Biochemist: What are we starting from?

Structural biologist: A nanobody against a cystatin-like protein from the nasuta subgroup. All the structures and binding outcomes here come from computation rather than measurement.

Biochemist: The target sequence, possibly one domain of the protein, is MVAIKLLFLTIFTLVNLSNGKPRLLKGHEHYAAKTRFLHALRYVAAVGGPKYKVSSIGAVSNEIRFGSLDIYDVDLFIGTPKPVQQCQVKIWSRPWKPGSGINIKISCDGTLEFETDY

The starting nanobody, numbered sequentially along its chain, is QVQLVESGGGLVQPGGSLRLSCAASGFDFDIYNMAWFRQAPGKEREGVSWLDPFGESATYVDSVKDRFTISRHNANNTVYLQMNMLKPEDTAIYYCAASSSPEDVRDEEDYSYWGQGTQVTVSS

The two are predicted to dock like this:
Amino acid sequence: MVAIKLLFLTIFTLVNLSNGKPRLLKGHEHYAAKTRFLHALRYVAAVGGPKYKVSSIGAVSNEIRFGSLDIYDVDLFIGTPKPVQQCQVKIWSRPWKPGSGINIKISCDGTLEFETDY
Amino acid sequence: QVQLVESGGGLVQPGGSLRLSCAASGFDFDIYNMAWFRQAPGKEREGVSWLDPFGESATYVDSVKDRFTISRHNANNTVYLQMNMLKPEDTAIYYCAASSSPEDVRDEEDYSYWGQGTQVTVSS
């Protein structure tokens, strides 16, 4: 739990203040975002949410929206690898909020599948 | 193409050491739990060691605890098994395996990708 808070605090300092358009994450920022994503999926499973396995992690973008919002394009599945669902996972970090200040939303094939606060 | 390729096996005397390597390709290694399993002649394959994607949580079957060490180097897509104080009972084919499960899974059925195995023989 504490490690996830520390990881998300660094998101806020990496984002340029560029008129609110999402910025594609590359290099070490993309690697750091993958780490936050893995922790988020493990948390979702731990609180009784879906136990998604990852087929692939695609583009990751970041946007400033009263906090830091990471948007992950990912292919996920449960059980066997088929059928794979095309998902967008949103991790919204507002470190000044009580608790961790993190909201996680998982939408697959256009449908909100799970949401939790952390 | 997903590949896991084990190396570093061989013949060693009791009390000796070996370091196994497993080179991964064709999947995003950084997000996978990695594990070593082994199968001795005439026995079922059993788990030996398990490591989370972050390299932070390592576990071992009791019979190898304090003798074997699992580690990973994500920049090189490689997982290792350092085997010390080897005993004849450690003689087996050792397999590398990978799972993207969001849980600390230990059972053979939870692992999606497998190597071909490397033979370790501990004999006087």
């Amino acid at each position: 739990m504490v490690a996830i808070k520390l990881l998300f605090l660094t998101i806020f300092t990496l984002v340029n203040l560029s008129n609110g358009k999402p910025r594609l994450l590359k290099g070490h920022e993309h690697y750091a975002a993958k780490t936050r994503f893995l922790h988020a999926l493990r948390y979702v499973a731990a609180v009784g949410g879906p136990k998604y396995k990852v087929s692939s992690i695609g583009a990751v973008s970041n946007e400033i929206r009263f906090g830091s919002l990471d948007i992950y394009d990912v292919d996920l599945f449960i059980g066997t690898p088929k059928p794979v669902q095309q998902c967008q996972v949103k991790i919204w970090s507002r470190p000044w909020k009580p608790g961790s200040g993190i909201n996680i939303k998982i939408s697959c094939d256009g449908t909100l599948e799970f949401e939790t606060d952390y | 193409q997903v590949q896991l390729v084990e190396s570093g096996g061989g013949l060693v005397q009791p009390g000796g050491s070996l370091r196994l390597s497993c080179a991964a390709s064709g999947f995003d290694f950084d997000i996978y739990n990695m594990a070593w399993f082994r199968q001795a002649p005439g026995k079922e394959r059993e788990g030996v060691s398990w490591l989370d994607p972050f390299g932070e949580s390592a576990t071992y079957v009791d019979s190898v605890k304090d003798r074997f060490t699992i580690s990973r180097h994500n920049a090189n897509n490689t997982v290792y098994l350092q085997m010390n104080m080897l005993k004849p009972e450690d003689t087996a084919i050792y397999y590398c395996a990978a799972s993207s499960s969001p849980e600390d899974v230990r059972d053979e059925e939870d692992y999606s990708y497998w190597g071909q195995g490397t033979q370790v023989t501990v004999s006087s």

How does it sit?

Structural biologist: Against a target helix and the neighboring loop and strand. In CDR1, Asp28 and Asp30 form salt bridges with target Lys34, while Ile31 rests on Leu38, Val54 and Ile57. Phe54 of CDR2 covers target Thr35, Leu38 and His39. In CDR3, Ser100 hydrogen-bonds to the target's Val54 backbone, Pro102 nestles among Arg42, Ala45, Lys51 and Tyr52, Glu103 lies against Lys51, and Asp104 pairs with Arg42.

Biochemist: What do p.Pro53Ile and p.Phe54Asn do together in CDR2?

Structural biologist: That design is predicted to bind far worse than the start, and has no reliable placement. Pro53 only grazed target Leu38 and Arg42, whereas Phe54 lay across the helix. Losing the aromatic surface or the proline's rigidity could each be responsible.

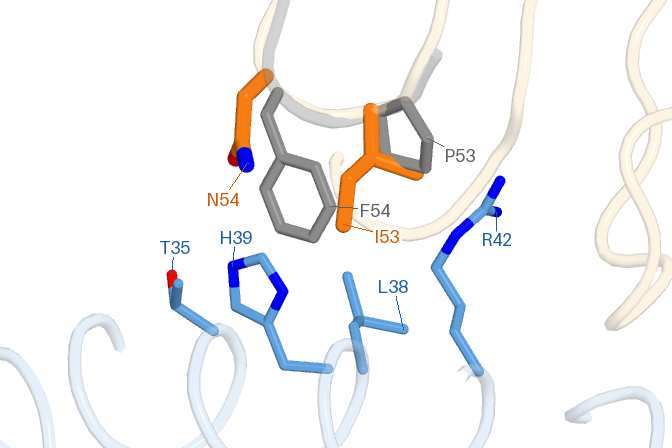
p.Pro53Ile and p.Phe54Asn overlaid on the earlier pose near target Thr35, Leu38, His39 and Arg42, with old side chains gray, new ones orange and target residues blue. The close-ups each come from a single predicted structure, whose polar contacts are dashed; some don't hold up in repeat predictions, and the text doesn't count them.

Biochemist: What about p.Ser99Asp in CDR3?

Structural biologist: It is predicted to improve binding, and becomes the running best. Ser99 had no consistent partner, but aspartate forms a salt bridge with target Lys53. The gain plausibly comes from pairing another positive charge on this basic surface.

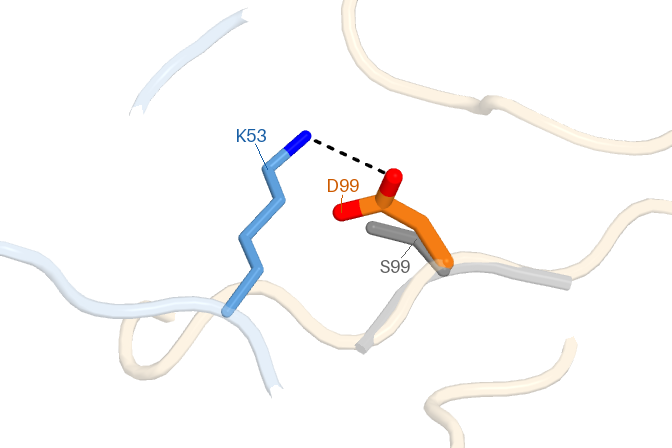
p.Ser99Asp beside target Lys53.

Biochemist: Keeping Asp99, how does p.Ser101Thr fare in the same loop?

Structural biologist: The calculation strongly disfavors it and cannot settle on a bound arrangement. Ser101 only brushed target Arg42 and Lys53, so its contacts explain little. Perhaps the loop depends on serine's particular size and polarity.

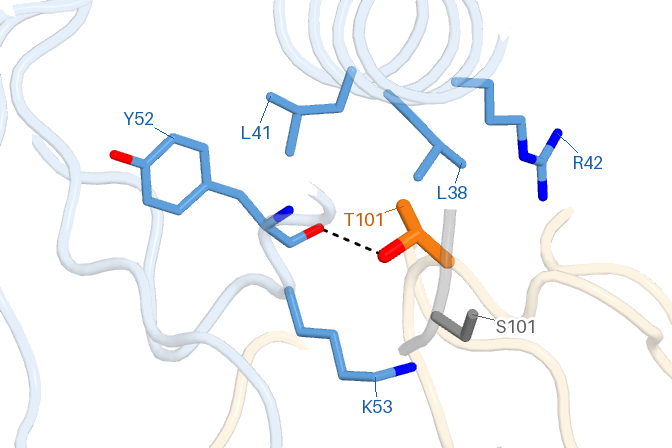
p.Ser101Thr near target Leu38, Leu41, Arg42, Tyr52 and Lys53.

Biochemist: And p.Asp30Ser in CDR1?

Structural biologist: This design is predicted to bind better, so Ser30 joins the running best. Asp30 leaned on target Tyr31 and paired with Lys34; serine instead hydrogen-bonds to that lysine. Giving up a salt bridge is not an obvious gain, but with binder Asp28 already engaging Lys34, another acid nearby may cost more than it returns.

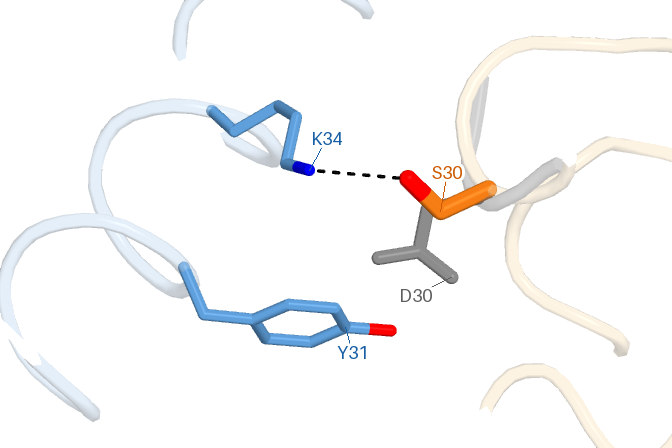
p.Asp30Ser with target Tyr31 and Lys34.

Biochemist: Suppose CDR1 takes p.Asp28Tyr and p.Ile31Trp.

Structural biologist: The pair is predicted to impair binding severely, leaving no dependable pose. Asp28 paired with target Lys34, and Ile31 fitted against Lys34, Leu38 and Val54. Tyrosine removes the charge and tryptophan may overfill the space, but their effects cannot be separated.

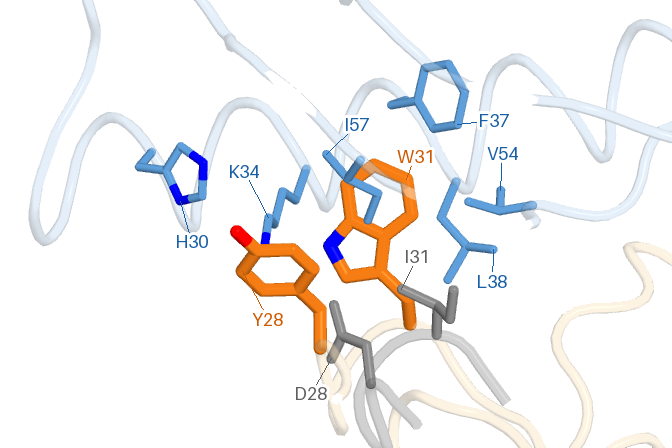
p.Asp28Tyr and p.Ile31Trp near target Lys34, Leu38, Val54 and Ile57.

Biochemist: How about p.Glu56Asp in CDR2 with p.Ser100Thr in CDR3?

Structural biologist: The calculation favors them, and both enter the running best. Glu56 skimmed target His39, while Asp56 has no regular partner. Ser100 by now had only glancing contact with target Tyr52, Lys53 and Val54; threonine hydrogen-bonds to the Val54 backbone and also packs against that residue. Binder Asp99 gains packing on Lys53 too. Threonine's extra methyl group may seat the loop more snugly, though neither replacement appears alone.

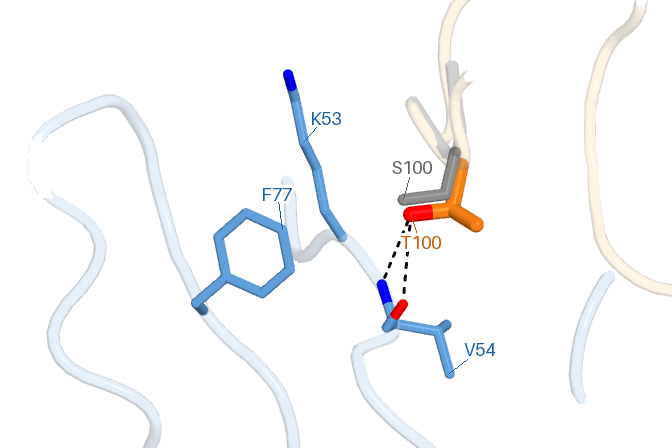
p.Ser100Thr with target Lys53, Val54 and Phe77.

Biochemist: What happens with p.Ile31Thr in CDR1 plus p.Ser101Thr in CDR3?

Structural biologist: Predicted binding is much worse than for the running best, with no trustworthy placement. Threonine at 31 puts a hydroxyl where isoleucine met the target's hydrophobic Leu38, Val54 and Ile57. However, Thr101 was already strongly disfavored alone, so this says little about position 31.

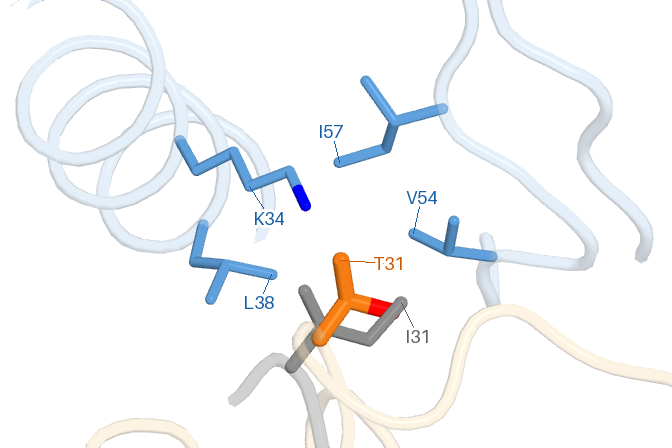
p.Ile31Thr near target Lys34, Leu38, Val54 and Ile57.

Biochemist: And p.Thr100Ser with p.Glu103Leu, both in CDR3?

Structural biologist: They are heavily disfavored by the calculation, and the pose becomes uncertain. Thr100 held target Val54, while Glu103 both lay against Lys51 and formed a salt bridge with it. Earlier designs accommodated Ser100, so I suspect the lost charge at 103, although it isn't isolated.

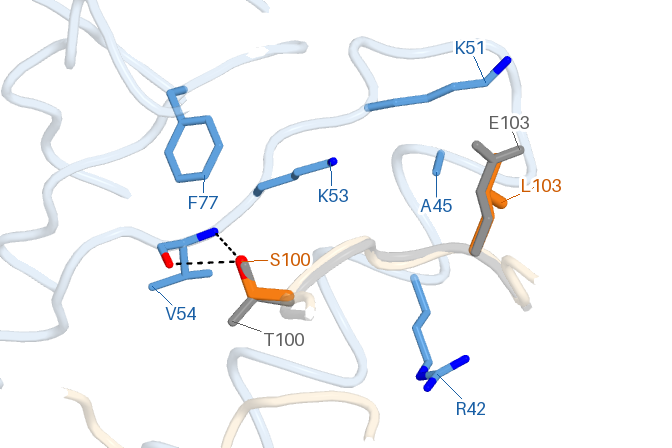
p.Thr100Ser and p.Glu103Leu near target Lys51, Lys53 and Val54.

Biochemist: What does p.Pro102Tyr do in that loop?

Structural biologist: It is predicted to bind far worse, with no convincing complex. Pro102 sat among target Leu41, Arg42, Ala45, Lys51 and Tyr52, where the helix meets the loop. Proline is compact and restrains the backbone; tyrosine probably sacrifices both that fit and that stiffness.

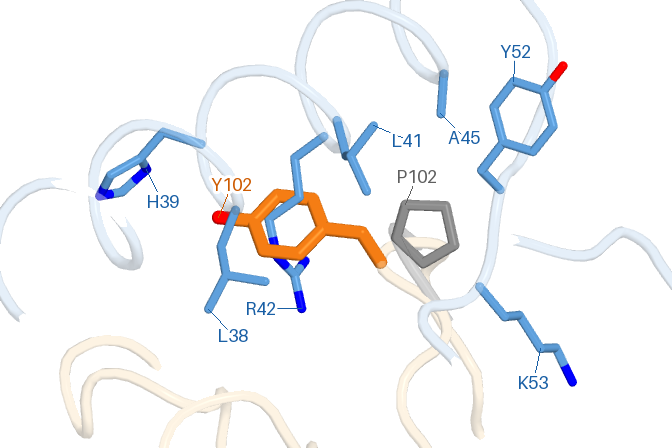
p.Pro102Tyr overlaid on the earlier pose near target Leu41, Arg42, Ala45 and Tyr52.

Biochemist: Take p.Asp28Trp in CDR1 together with p.Ser101Ala in CDR3.

Structural biologist: That combination is predicted to impair binding greatly, and no clear pose emerges. Tryptophan cannot reproduce Asp28's salt bridge to target Lys34. Alanine removes the hydroxyl of Ser101, which lightly touched Arg42 and Lys53 and might help shape the loop. Either could account for the result.

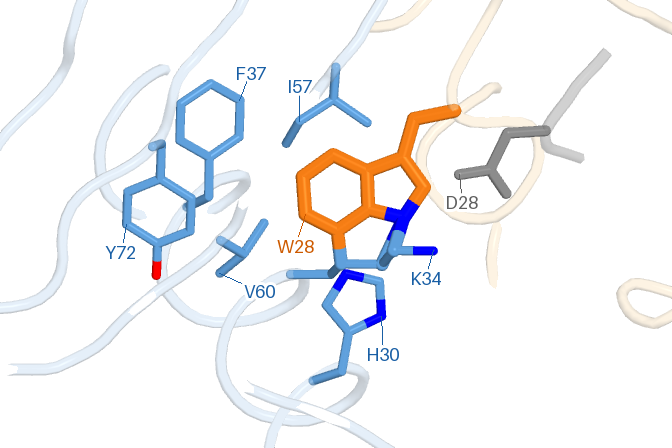
p.Asp28Trp near target His30, Lys34, Phe37 and Ile57.

Biochemist: What about p.Ile31Phe by itself in CDR1?

Structural biologist: The calculation disfavors it by a wide margin. Yet phenylalanine keeps isoleucine's contacts with target Leu38, Val54 and Ile57, and reaches Lys34 as well. The contacts don't explain the drop; a flat ring may simply fit this patch less comfortably than a branched chain.

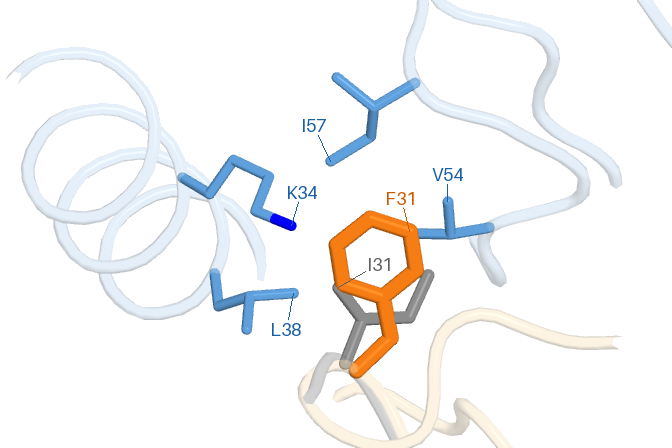
p.Ile31Phe with target Lys34, Leu38, Val54 and Ile57.

Biochemist: And next door, p.Ser30Ala?

Structural biologist: Predicted binding is essentially unchanged, and the running best keeps serine. The hydrogen bond to target Lys34 disappears, and alanine just grazes Tyr31 and Leu38. That suggests the earlier gain at position 30 came more from removing aspartate than from adding a hydroxyl.

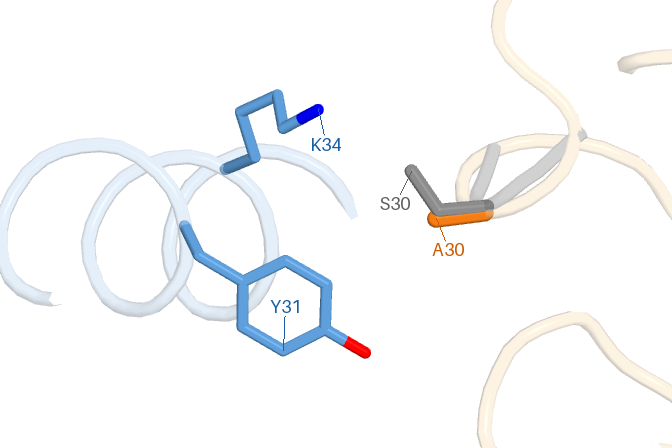
p.Ser30Ala beside target Tyr31 and Lys34.

Biochemist: Further along CDR1, how do p.Tyr32Phe and p.Asn33Asp fare?

Structural biologist: The design is predicted to bind much worse and lacks a reliable pose. Tyr32 had slight contact with target Val54, and Asn33 hydrogen-bonded to Arg42. An acid might seem to suit arginine, but binder Asp104 already pairs with it, so negative charges could be crowding. The missing tyrosine hydroxyl may also matter.

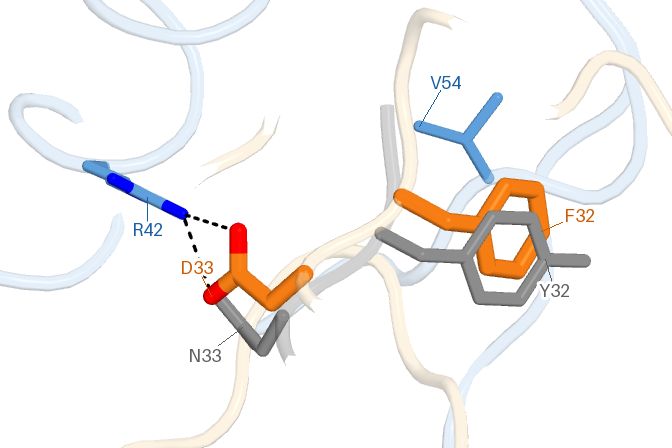
p.Tyr32Phe and p.Asn33Asp near target Arg42 and Val54.

Biochemist: What follows from p.Asp28Pro in the same loop?

Structural biologist: It is predicted to impair binding sharply. The salt bridge to target Lys34 goes, proline finds no lasting partner, and binder Ser30 loses its hydrogen bond to that lysine too. Every replacement tried at 28 removes the acid, which points to the charge mattering, though proline may also distort the loop.

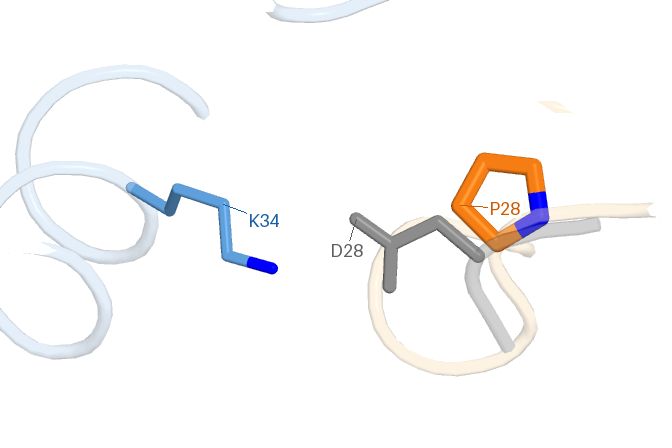
p.Asp28Pro beside target Lys34.

Biochemist: And p.Glu103Pro with p.Asp104Gly in CDR3?

Structural biologist: They are strongly disfavored by the calculation, with the nanobody's placement left in doubt. Glu103 paired with target Lys51 and Asp104 with Arg42. Neither new residue is charged, and both alter backbone flexibility, so lost salt bridges and a changed loop shape are both plausible causes.

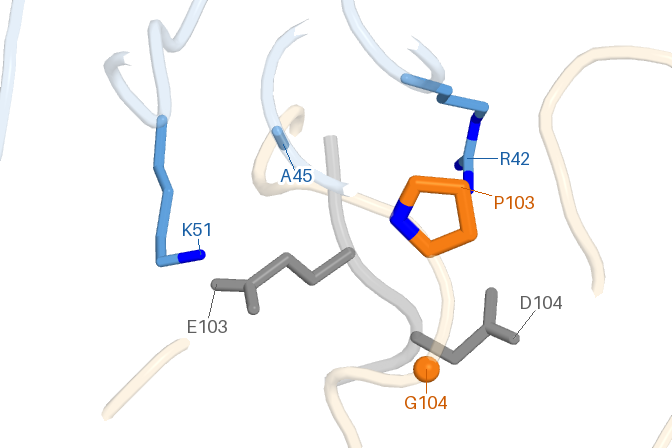
p.Glu103Pro and p.Asp104Gly overlaid on the earlier pose near target Arg42, Ala45 and Lys51.

Biochemist: How does p.Pro102Gln turn out in that loop?

Structural biologist: This design is predicted to bind far worse, again without a credible pose. A flexible, polar chain replaces the ring that rested between the target's helix and Lys51 and Tyr52. Since glutamine and tyrosine differ so much yet fare alike, the site appears to suit proline's own shape and rigidity.

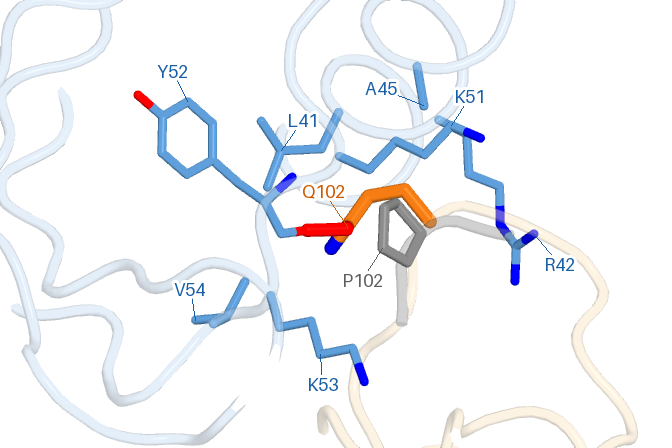
p.Pro102Gln near target Leu41, Arg42, Ala45, Lys51 and Tyr52.

Biochemist: Which design is best overall?

Structural biologist: The one carrying p.Asp30Ser, p.Glu56Asp, p.Ser99Asp and p.Ser100Thr. It is predicted to bind far better than the start, with a confidently modelled interface. Its sequence is QVQLVESGGGLVQPGGSLRLSCAASGFDFSIYNMAWFRQAPGKEREGVSWLDPFGDSATYVDSVKDRFTISRHNANNTVYLQMNMLKPEDTAIYYCAADTSPEDVRDEEDYSYWGQGTQVTVSS

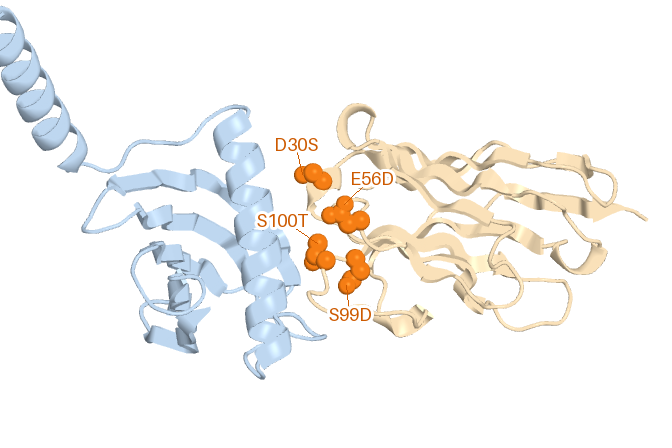
The whole final complex, with the target pale blue, the binder pale orange and side chains that differ from the start as orange spheres.

Biochemist: So what does this target want from a binder?

Structural biologist: The predictions favor acids placed opposite its basic residues: binder Asp28 for target Lys34, Asp99 for Lys53, Glu103 for Lys51 and Asp104 for Arg42. Alongside these, they favor closely fitted nonpolar groups, with Ile31 on target Leu38, Val54 and Ile57, Pro53 and Phe54 on the helix, and Pro102 where helix and loop meet. The preferred design also has Thr100 hydrogen-bonding to the target's Val54 backbone, Asn33 to Arg42, and serine at 101. Position 30 does best small and neutral, whether serine or alanine.

They argue against aromatic rings at 31, threonine at 101, giving up Pro102 and removing the paired acids. Extra negative charge isn't automatically favored where the target residue already has a partner. The preferences at 33, 53, 54, 100, 103 and 104 are less certain, because those positions only changed in combination with others.